# Shaping an antibody Fv against a GIY-YIG nuclease family protein

Our target is a GIY-YIG nuclease family protein, or possibly one domain of it: MPIYFTYLLECSDGSYYAGWTSDPDRRLAEHRRGQGSRYTRSRRPLRLVYTAPYATRSEAMKAERALKRLSHAQKRSLAETQELNS

Our starting binder is an antibody Fv with a heavy and a light chain: VH: QVQLQQPGAELVKPGASVKLSCKASGYYSTYYKTNWVKQRPGQGLEWIGNVKSDGSKINYNEKFKNKATLTVDTSSSTAYMQLSSLTSDDSAFYYCVRSFGDLFAYWGQGTLVTVSA VL: EIVMTQAAPSVPVTPGESVSISCRSSKSLFRLVLGFLLNWFLQRPGQSPQLLIYRASNRFSGVPDRFSGSGSETAFTLRTSRVEAEDVGVYYCMQGHESPRTFGSGTKLELK

A model of the two together, with the target as the first chain:
């Protein structure tokens, strides 16, 4: 059974891009090649700063929506907390 | 399907060391950690520590910092835990567990370590 | 480090009964977006633990829907609506909120 992930990318301008995927390694590589989204294409280089796993696609999609509603400061807090506690 | 293969048992003498293995098959990712968990017969579970799949980060429970050494051989997809200066208190089942963040999804069957003179 | 308490060491049950198992943490297990990082495991006799519930209330893949979890902050409950013989074993809670990961002492579910 696949594991699904939400993630945050830190962009070159300091903004954060939120997404979900079944394969973070593949998805990050796509973003870095400029094949992920228009938003991230113009804001390379990118750094993966947050991931969270989910057992279902539906849960990951719901969580992605929650990530997108967060403020910049809240997204930064998620990234910092993951580095400290991972 | 992810499977974690551990040897069933190890019989060792007090004062010696033992190196336990956990070989993964199936799905591979840089986003998992291999955790080690101790369980004395008939007792509860204690987290020993973990190591990221590429070996780049290791975290120890302070209780086990001077007992356990965690390593990974990425070429063989095998995680190792070495237990040193063995005493009867170290006799236990030792499980490897693949986790993604807080999700402790996949457990090996455990290795029973018996420390006996 | 976070202390996990399972006050009941065992719970005797009759097949078909509903049963609840409690777990408390010494600190809130809340993480933004993720919820409460509380896992439940079942260890059947002679087997390794298996994940039942993660983040307090989410059933892991393949877990029967008679298992459910609830709770928030520091107080959590695992419930099964109809106990079957295969549900016999020891139930452990674990916090995934911070390092070191810590487990409760376990609650043994026994058939009468």
């Amino acid at each position: 059974m696949p594991i699904y992930f939400t993630y945050l990318l830190e962009c070159s301008d300091g903004s954060y891009y939120a997404g979900w995927t079944s394969d973070p390694d593949r998805r990050l590589a796509e973003h870095r090649r400029g094949q992920g989204s228009r938003y991230t294409r113009s804001r390379r280089p990118l750094r993966l700063v947050y991931t969270a796993p989910y057992a279902t696609r539906s849960e990951a999609m719901k969580a992605e929506r929650a990530l997108k509603r967060l403020s910049h400061a809240q997204k930064r807090s998620l990234a910092e907390t993951q580095e400290l506690n991972s | 399907q992810v499977q974690l293969q551990q040897p069933g048992a190890e019989l060792v003498k007090p004062g010696a060391s033992v190196k336990l293995s956990c070989k993964a098959s199936g799905y591979y990712s840089t986003y998992y950690k291999t955790n080690w968990v101790k369980q004395r017969p008939g007792q509860g579970l204690e987290w020993i520590g973990n190591v990221k799949s590429d070996g780049s980060k290791i975290n120890y429970n302070e209780k086990f910092k001077n007992k356990a050494t965690l390593t990974v051989d990425t070429s063989s997809s095998t995680a190792y835990m070495q237990l040193s200066s063995l005493t009867s208190d170290d006799s236990a089942f030792y499980y490897c567990v693949r986790s993604f963040g807080d999700l402790f999804a996949y457990w090996g069957q455990g290795t029973l370590v018996t420390v006996s003179a | 480090e976070i202390v996990m308490t399972q006050a009941a060491p065992s719970v005797p049950v009759t097949p078909g009964e509903s049963v609840s198992i409690s777990c408390r943490s010494s600190k809130s297990l809340f993480r933004l977006v993720l919820g409460f990082l509380l896992n439940w495991f079942l260890q059947r006799p002679g087997q390794s633990p298996q994940l039942l519930i993660y983040r307090a209330s989410n059933r892991f893949s393949g877990v029967p829907d008679r298992f459910s979890g609830s709770g928030s902050e520091t107080a959590f409950t695992l419930r099964t609506s109809r106990v079957e013989a295969e549900d016999v074993g020891v139930y452990y809670c674990m916090q995934g909120h911070e390092s070191p990961r810590t487990f409760g002492s376990g609650t043994k579910l026994e058939l009468k």

Numbering runs sequentially along each chain and follows no antibody scheme. Residues called heavy or light belong to the binder, and all others to the target.

Let's look at the site. In the starting model, heavy CDR-H3 rests on I3, F5 and P53, while CDR-H1 lies over P24 and D25. Light CDR-L2 and its neighbouring framework meet P53, A55 and E59, and CDR-L1 reaches the helical region around L70, Q74 and L78.

All structures and effects here are computed, and none is confirmed by experiment. We compare each mutant with the best design so far, which we call the reference.

## 1. Light L to F at position 32

We begin with L to F at light position 32, which improves predicted affinity. In CDR-L1, the leucine lies against L70, Q74 and L78, and the phenylalanine keeps Q74 and L78. Next door, light V33 shifts from L67 to L78, and light R31 leaves T81. The contacts alone don't explain the gain, though a broad ring may cover this largely nonpolar surface better. This mutant becomes the reference.

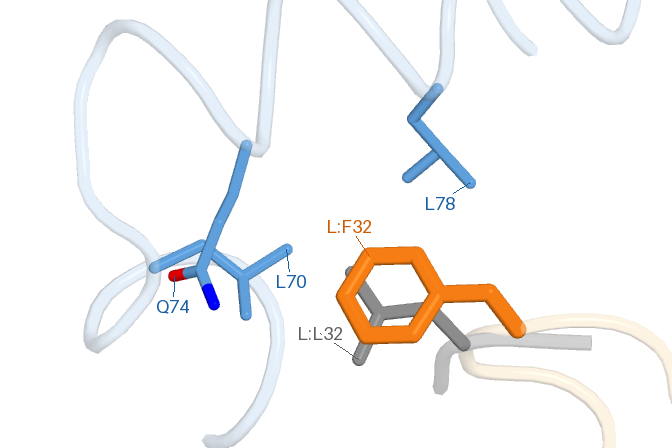
Light L to F at position 32 beside L70, Q74 and L78, with the old side chain gray, the new one orange and target residues blue. Dashes in these pictures mark polar contacts in a single prediction; the text goes by what most predictions agree on, which may be fewer bonds.

## 2. Heavy G to T at position 101

The mutant with G to T at heavy position 101 is predicted to engage the target about as strongly as the reference does. This CDR-H3 glycine only grazes P53, and threonine brushes T51, P53 and Q82 without settling against them. There seems to be room for a side chain but little reward, so we keep glycine.

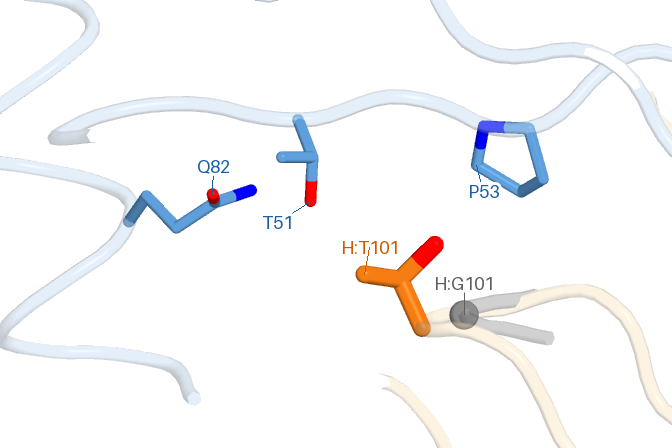
Heavy G to T at position 101, with T51, P53 and Q82.

## 3. Light L to H at position 34

We evaluate L to H at light position 34, and the computed call is unfavorable. The CDR-L1 leucine sits at the fringe of Y50, A52 and Y54. Histidine makes a hydrogen bond to Y50 and leans on L84, so on contacts alone you might expect a gain. Perhaps the ring suits the loop less well, or the bond fails to repay the cost of taking a polar group out of water. Leucine stays.

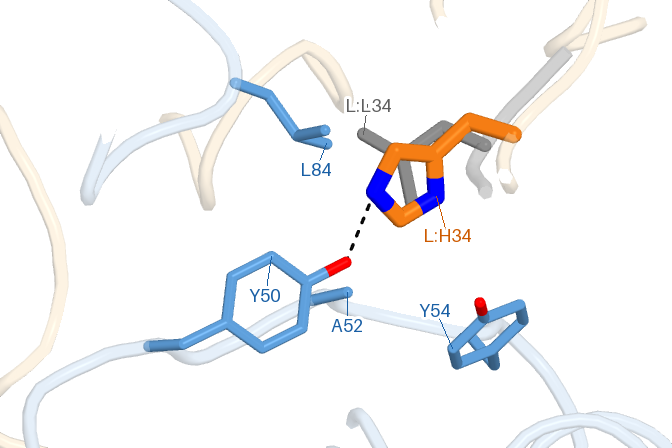
Light L to H at position 34, with Y50, A52, Y54 and L84.

## 4. Light S to Q at position 99

For S to Q at light position 99, predicted affinity is similar to that of the reference. Neither side chain at this CDR-L3 position makes lasting contact with the target, so glutamine's extra reach apparently finds no partner. We keep serine.

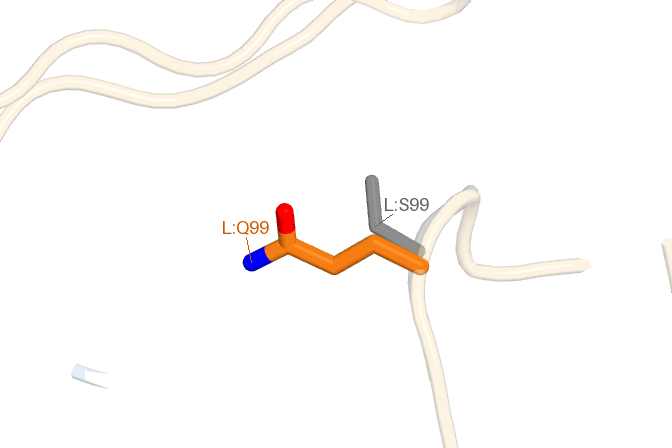
Light S to Q at position 99, with no target residue near enough to draw.

## 5. Heavy Y to S at position 31, light F to V at position 32

Together, Y to S at heavy position 31 and F to V at light position 32 weaken predicted affinity. The CDR-H1 tyrosine spreads across F5, P24, D25, L48 and T51 and hydrogen bonds to D25, whereas serine offers just a backbone hydrogen bond to D25. On the light chain, valine gives up the ring's hold on Q74 and hardly reaches L78. Both mutations remove packing surface, and we can't apportion the loss between them. Neither goes forward.

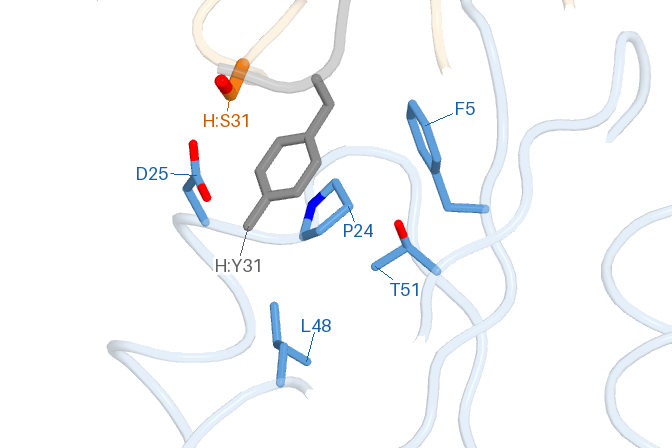
Heavy Y to S at position 31, with F5, P24, D25, L48 and T51.

## 6. Heavy Y to I at position 32, light F to L at position 32

With Y to I at heavy position 32 and F to L at light position 32, the binder is expected to engage the target less strongly than the reference does. Heavy position 32, in CDR-H1, has no stable target contact before or after. The light leucine returns to L70, Q74 and L78, while light V33 loses L78. Since this undoes our first mutation, the light change is the likelier cause, though the heavy one may contribute. We drop both.

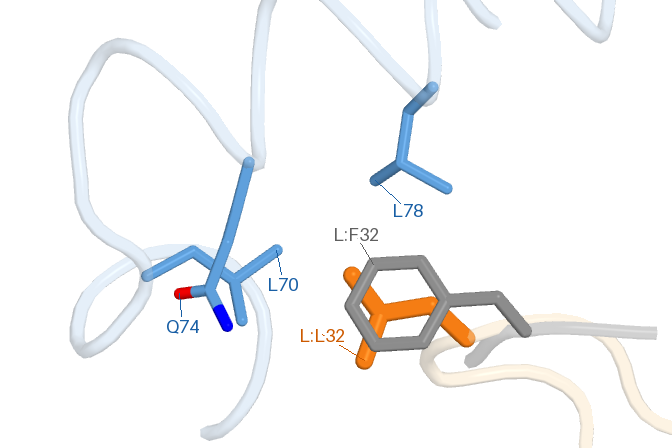
Light F to L at position 32, with L70, Q74 and L78.

## 7. Light L to F at position 34

Next we assess L to F at light position 34, and the prediction is unfavorable. Where leucine skims Y50, A52 and Y54, phenylalanine rests on A52. Both a polar ring and a nonpolar ring have now made closer contact here and fared worse. That suggests a problem of shape more than polarity, with leucine perhaps fitting the loop better. The reference stands.

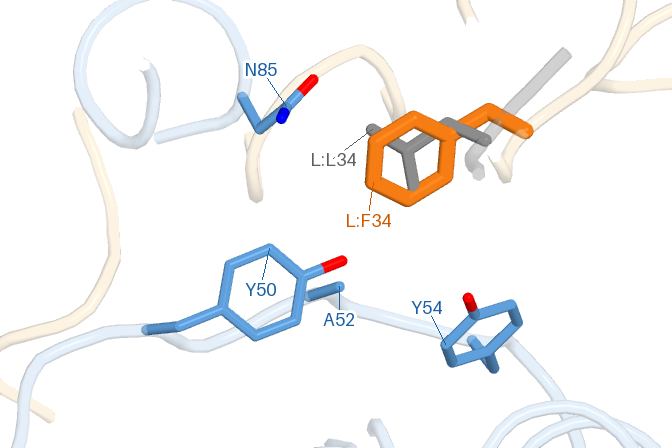
Light L to F at position 34, with Y50, A52, Y54 and N85.

## 8. Light V to F at position 33

For V to F at light position 33, modelled affinity is higher than that of the reference. Valine at this CDR-L1 position lies against L78 alone. Phenylalanine keeps L78 and extends to A66, L67 and L70, and light R31 picks up L84. Alanine and leucine side chains make a hydrophobic patch, and the larger ring plausibly buries surface that valine cannot span. This is our new reference, with phenylalanine at light positions 32 and 33.

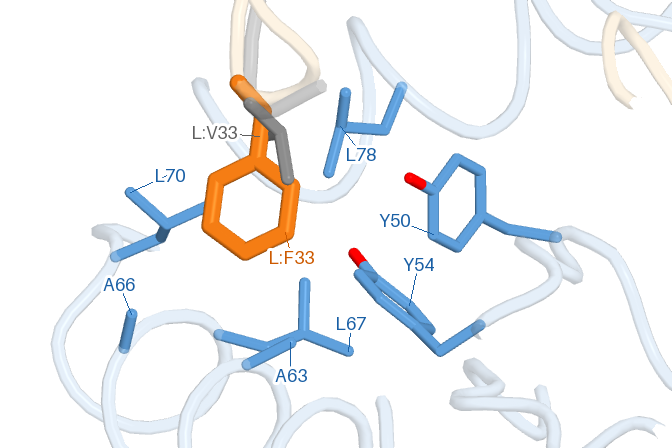
Light V to F at position 33, with target residues including A66, L67, L70 and L78.

## 9. Heavy Y to I at position 31, heavy K to Y at position 33

Y to I at heavy position 31, paired with K to Y at heavy position 33, improves predicted affinity. Both sit in CDR-H1. Isoleucine retains the tyrosine's nonpolar partners, F5 and P24, and lets go of D25, L48 and T51. At heavy position 33, tyrosine lies against S86, as lysine does in the reference.

A compact hydrophobic residue may be enough for F5 and P24, and tyrosine may be easier to bury than a charged lysine. Neither mutation is tested alone, so the credit goes to the pair, and both enter the reference.

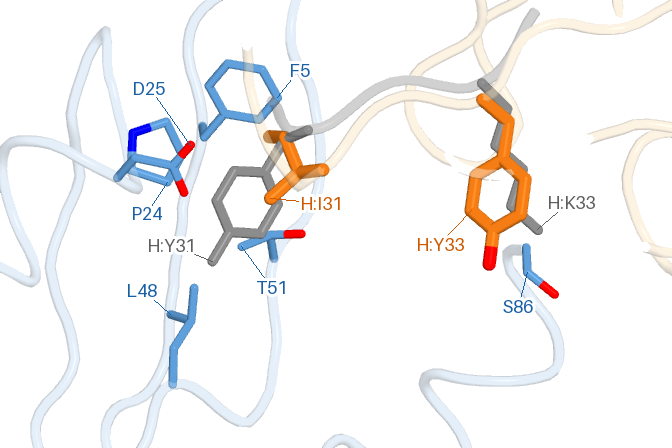
Heavy Y to I at position 31 and K to Y at position 33, with F5, P24, D25, L48, T51 and S86.

## 10. Light R to H at position 31

The mutant with R to H at light position 31 is modelled to bind about as strongly as the reference. The CDR-L1 arginine lies along L84 and hydrogen bonds to N85, while histidine only brushes L78 and N85. Those arginine contacts therefore look dispensable, but with nothing gained, we keep it.

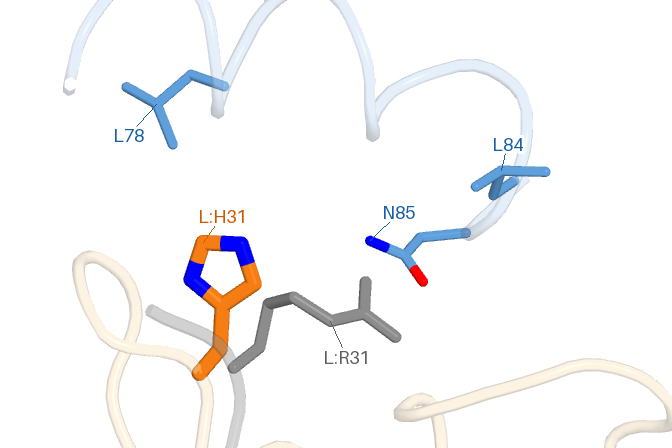
Light R to H at position 31, with L78, L84 and N85.

## 11. Heavy G to N at position 101, light S to Y at position 61

We evaluate G to N at heavy position 101 with S to Y at light position 61, and the computed call is neutral. Glycine scarcely meets N85, whereas asparagine hydrogen bonds to the T51 backbone and sits against P53 and N85. In CDR-L2, tyrosine keeps serine's contact with M1 but loses its bond to the A55 backbone. Heavy Y106 also loses its bond to the M1 backbone. Gains and losses may cancel, or each may matter little. Neither mutation is kept.

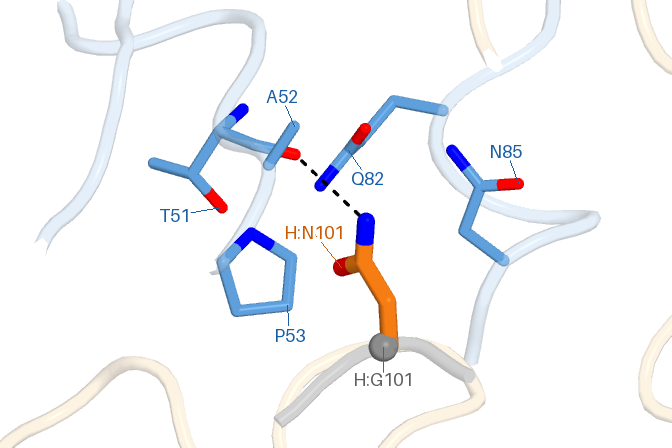
Heavy G to N at position 101, with T51, A52, P53, Q82 and N85.

## 12. Heavy D to L at position 102, light Y to M at position 54

With D to L at heavy position 102 and Y to M at light position 54, predicted affinity is far lower than that of the reference. Light Y54, a framework residue, rests on A55 and hydrogen bonds to its backbone and to E59. Methionine has neither ring nor hydroxyl, and merely grazes the target's P53 and Y54.

In CDR-H3, aspartate's faint contact with P53 and N85 disappears with leucine. Further off, heavy T30 loses D25 and heavy F100 trades I3 for T51. The missing tyrosine is a tempting explanation, but the aspartate might support its loop, and we can't separate the two. Both original residues stay.

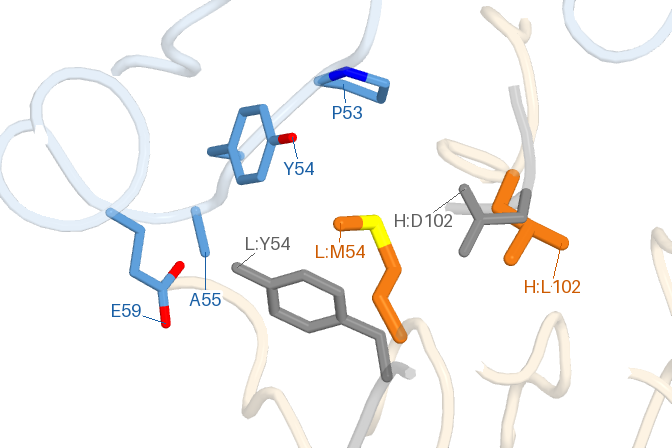
Light Y to M at position 54 and heavy D to L at position 102, with the target's P53, Y54, A55 and E59.

## 13. Light R to Y at position 101

R to Y at light position 101 leaves predicted affinity about as it is. The CDR-L3 arginine hydrogen bonds to the S86 backbone, while tyrosine makes only glancing contact with N85. Light R31 also moves from L84 and N85 to T81, and heavy K57 picks up S86. Contacts at this end of the target seem readily exchanged. We retain arginine.

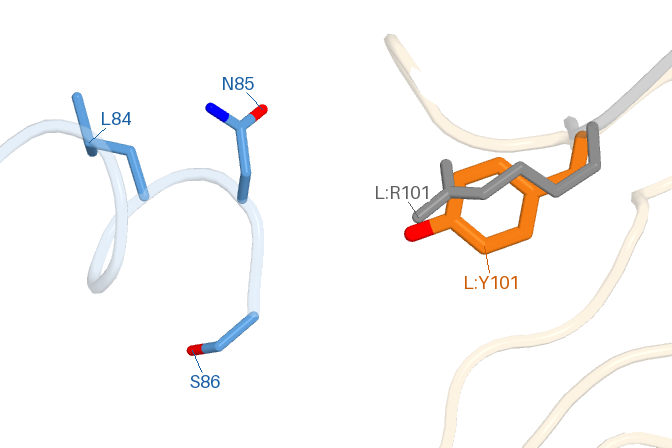
Light R to Y at position 101, with L84, N85 and S86.

## 14. Heavy I to V at position 31

The mutant with I to V at heavy position 31 is expected to engage the target about as strongly as the reference does. Valine is a carbon shorter, yet it still covers F5 and P24. Either branched hydrophobic side chain seems to serve, and isoleucine remains.

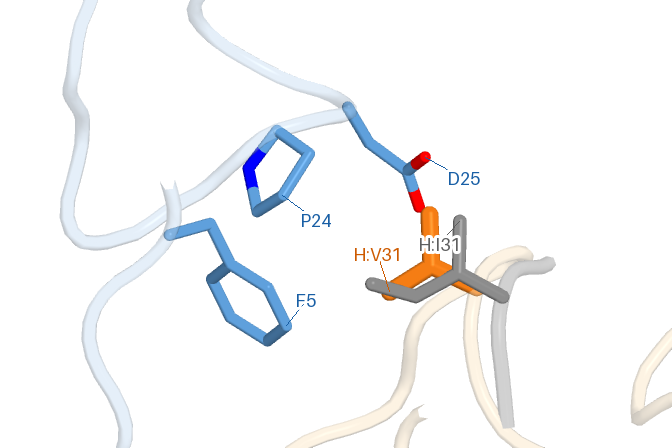
Heavy I to V at position 31, with F5, P24 and D25.

## 15. Light F to L at position 32

We assess F to L at light position 32 on its own, and the prediction is unfavorable. In the current reference, the ring covers L70, Q74 and L78, while leucine only skims L78. So the ring appears to earn its place even with light F33 beside it, probably through better coverage of this surface. We keep phenylalanine.

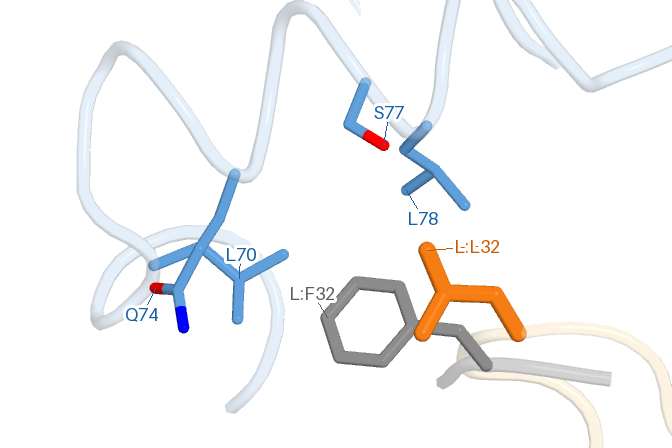
Light F to L at position 32, with L70, Q74, S77 and L78.

## 16. Light R to D at position 31

For R to D at light position 31, computed affinity is lower than that of the reference. Arginine's packing on L84 and bond to N85 vanish, and aspartate finds no lasting partner. New hydrogen bonds from the heavy chain to D25, E83 and S86 don't rescue it. Recall that histidine gives up much the same contacts without penalty, so the trouble may be aspartate's negative charge or short reach. Arginine stays.

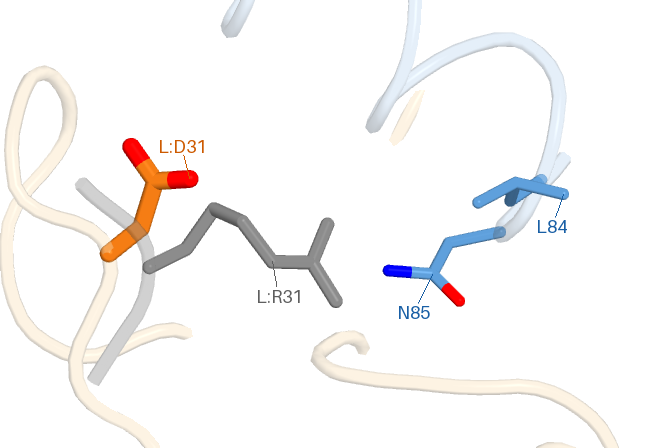
Light R to D at position 31, with L84 and N85.

## The resulting design

The best design overall is mutant 9: VH: QVQLQQPGAELVKPGASVKLSCKASGYYSTIYYTNWVKQRPGQGLEWIGNVKSDGSKINYNEKFKNKATLTVDTSSSTAYMQLSSLTSDDSAFYYCVRSFGDLFAYWGQGTLVTVSA VL: EIVMTQAAPSVPVTPGESVSISCRSSKSLFRFFLGFLLNWFLQRPGQSPQLLIYRASNRFSGVPDRFSGSGSETAFTLRTSRVEAEDVGVYYCMQGHESPRTFGSGTKLELK

It carries L to F at light position 32, V to F at light position 33, Y to I at heavy position 31 and K to Y at heavy position 33. It is predicted to be far better than the start, and its interface is modelled with confidence.

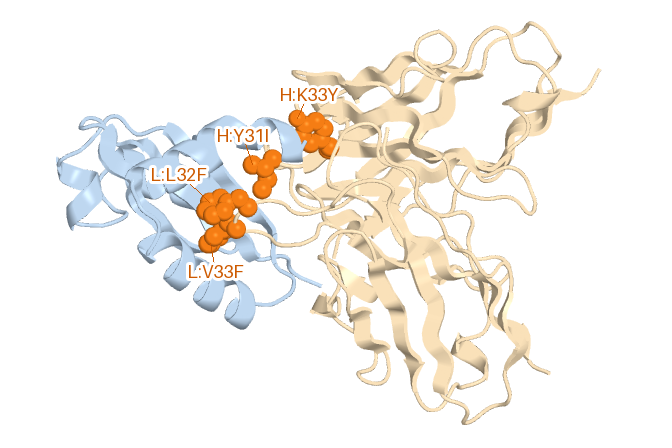
The whole final complex, with the target pale blue, the binder pale orange and side chains that differ from the start as orange spheres.

So what does this target want? The predictions most clearly favor phenylalanine at light positions 32 and 33, covering A66, L67, L70, Q74 and L78. They also favor isoleucine or valine at heavy position 31, against F5 and P24, in combination with heavy Y33 against S86.

Around these, the model keeps heavy F100 and heavy L103 on I3 and P53, heavy T30 bonded to D25, and light R55 bonded to the P53 backbone, though no mutant tests those positions. Light Y54 bonds to A55 and E59, and is best preserved along with heavy D102, since replacing both brings a large predicted loss.

The substitutions tried at heavy position 101 and light positions 99 and 101 offer no predicted gain. Finally, the predictions argue against a smaller aliphatic residue at light position 32, aspartate at light position 31, and histidine or phenylalanine at light position 34, even when those rings make closer contact.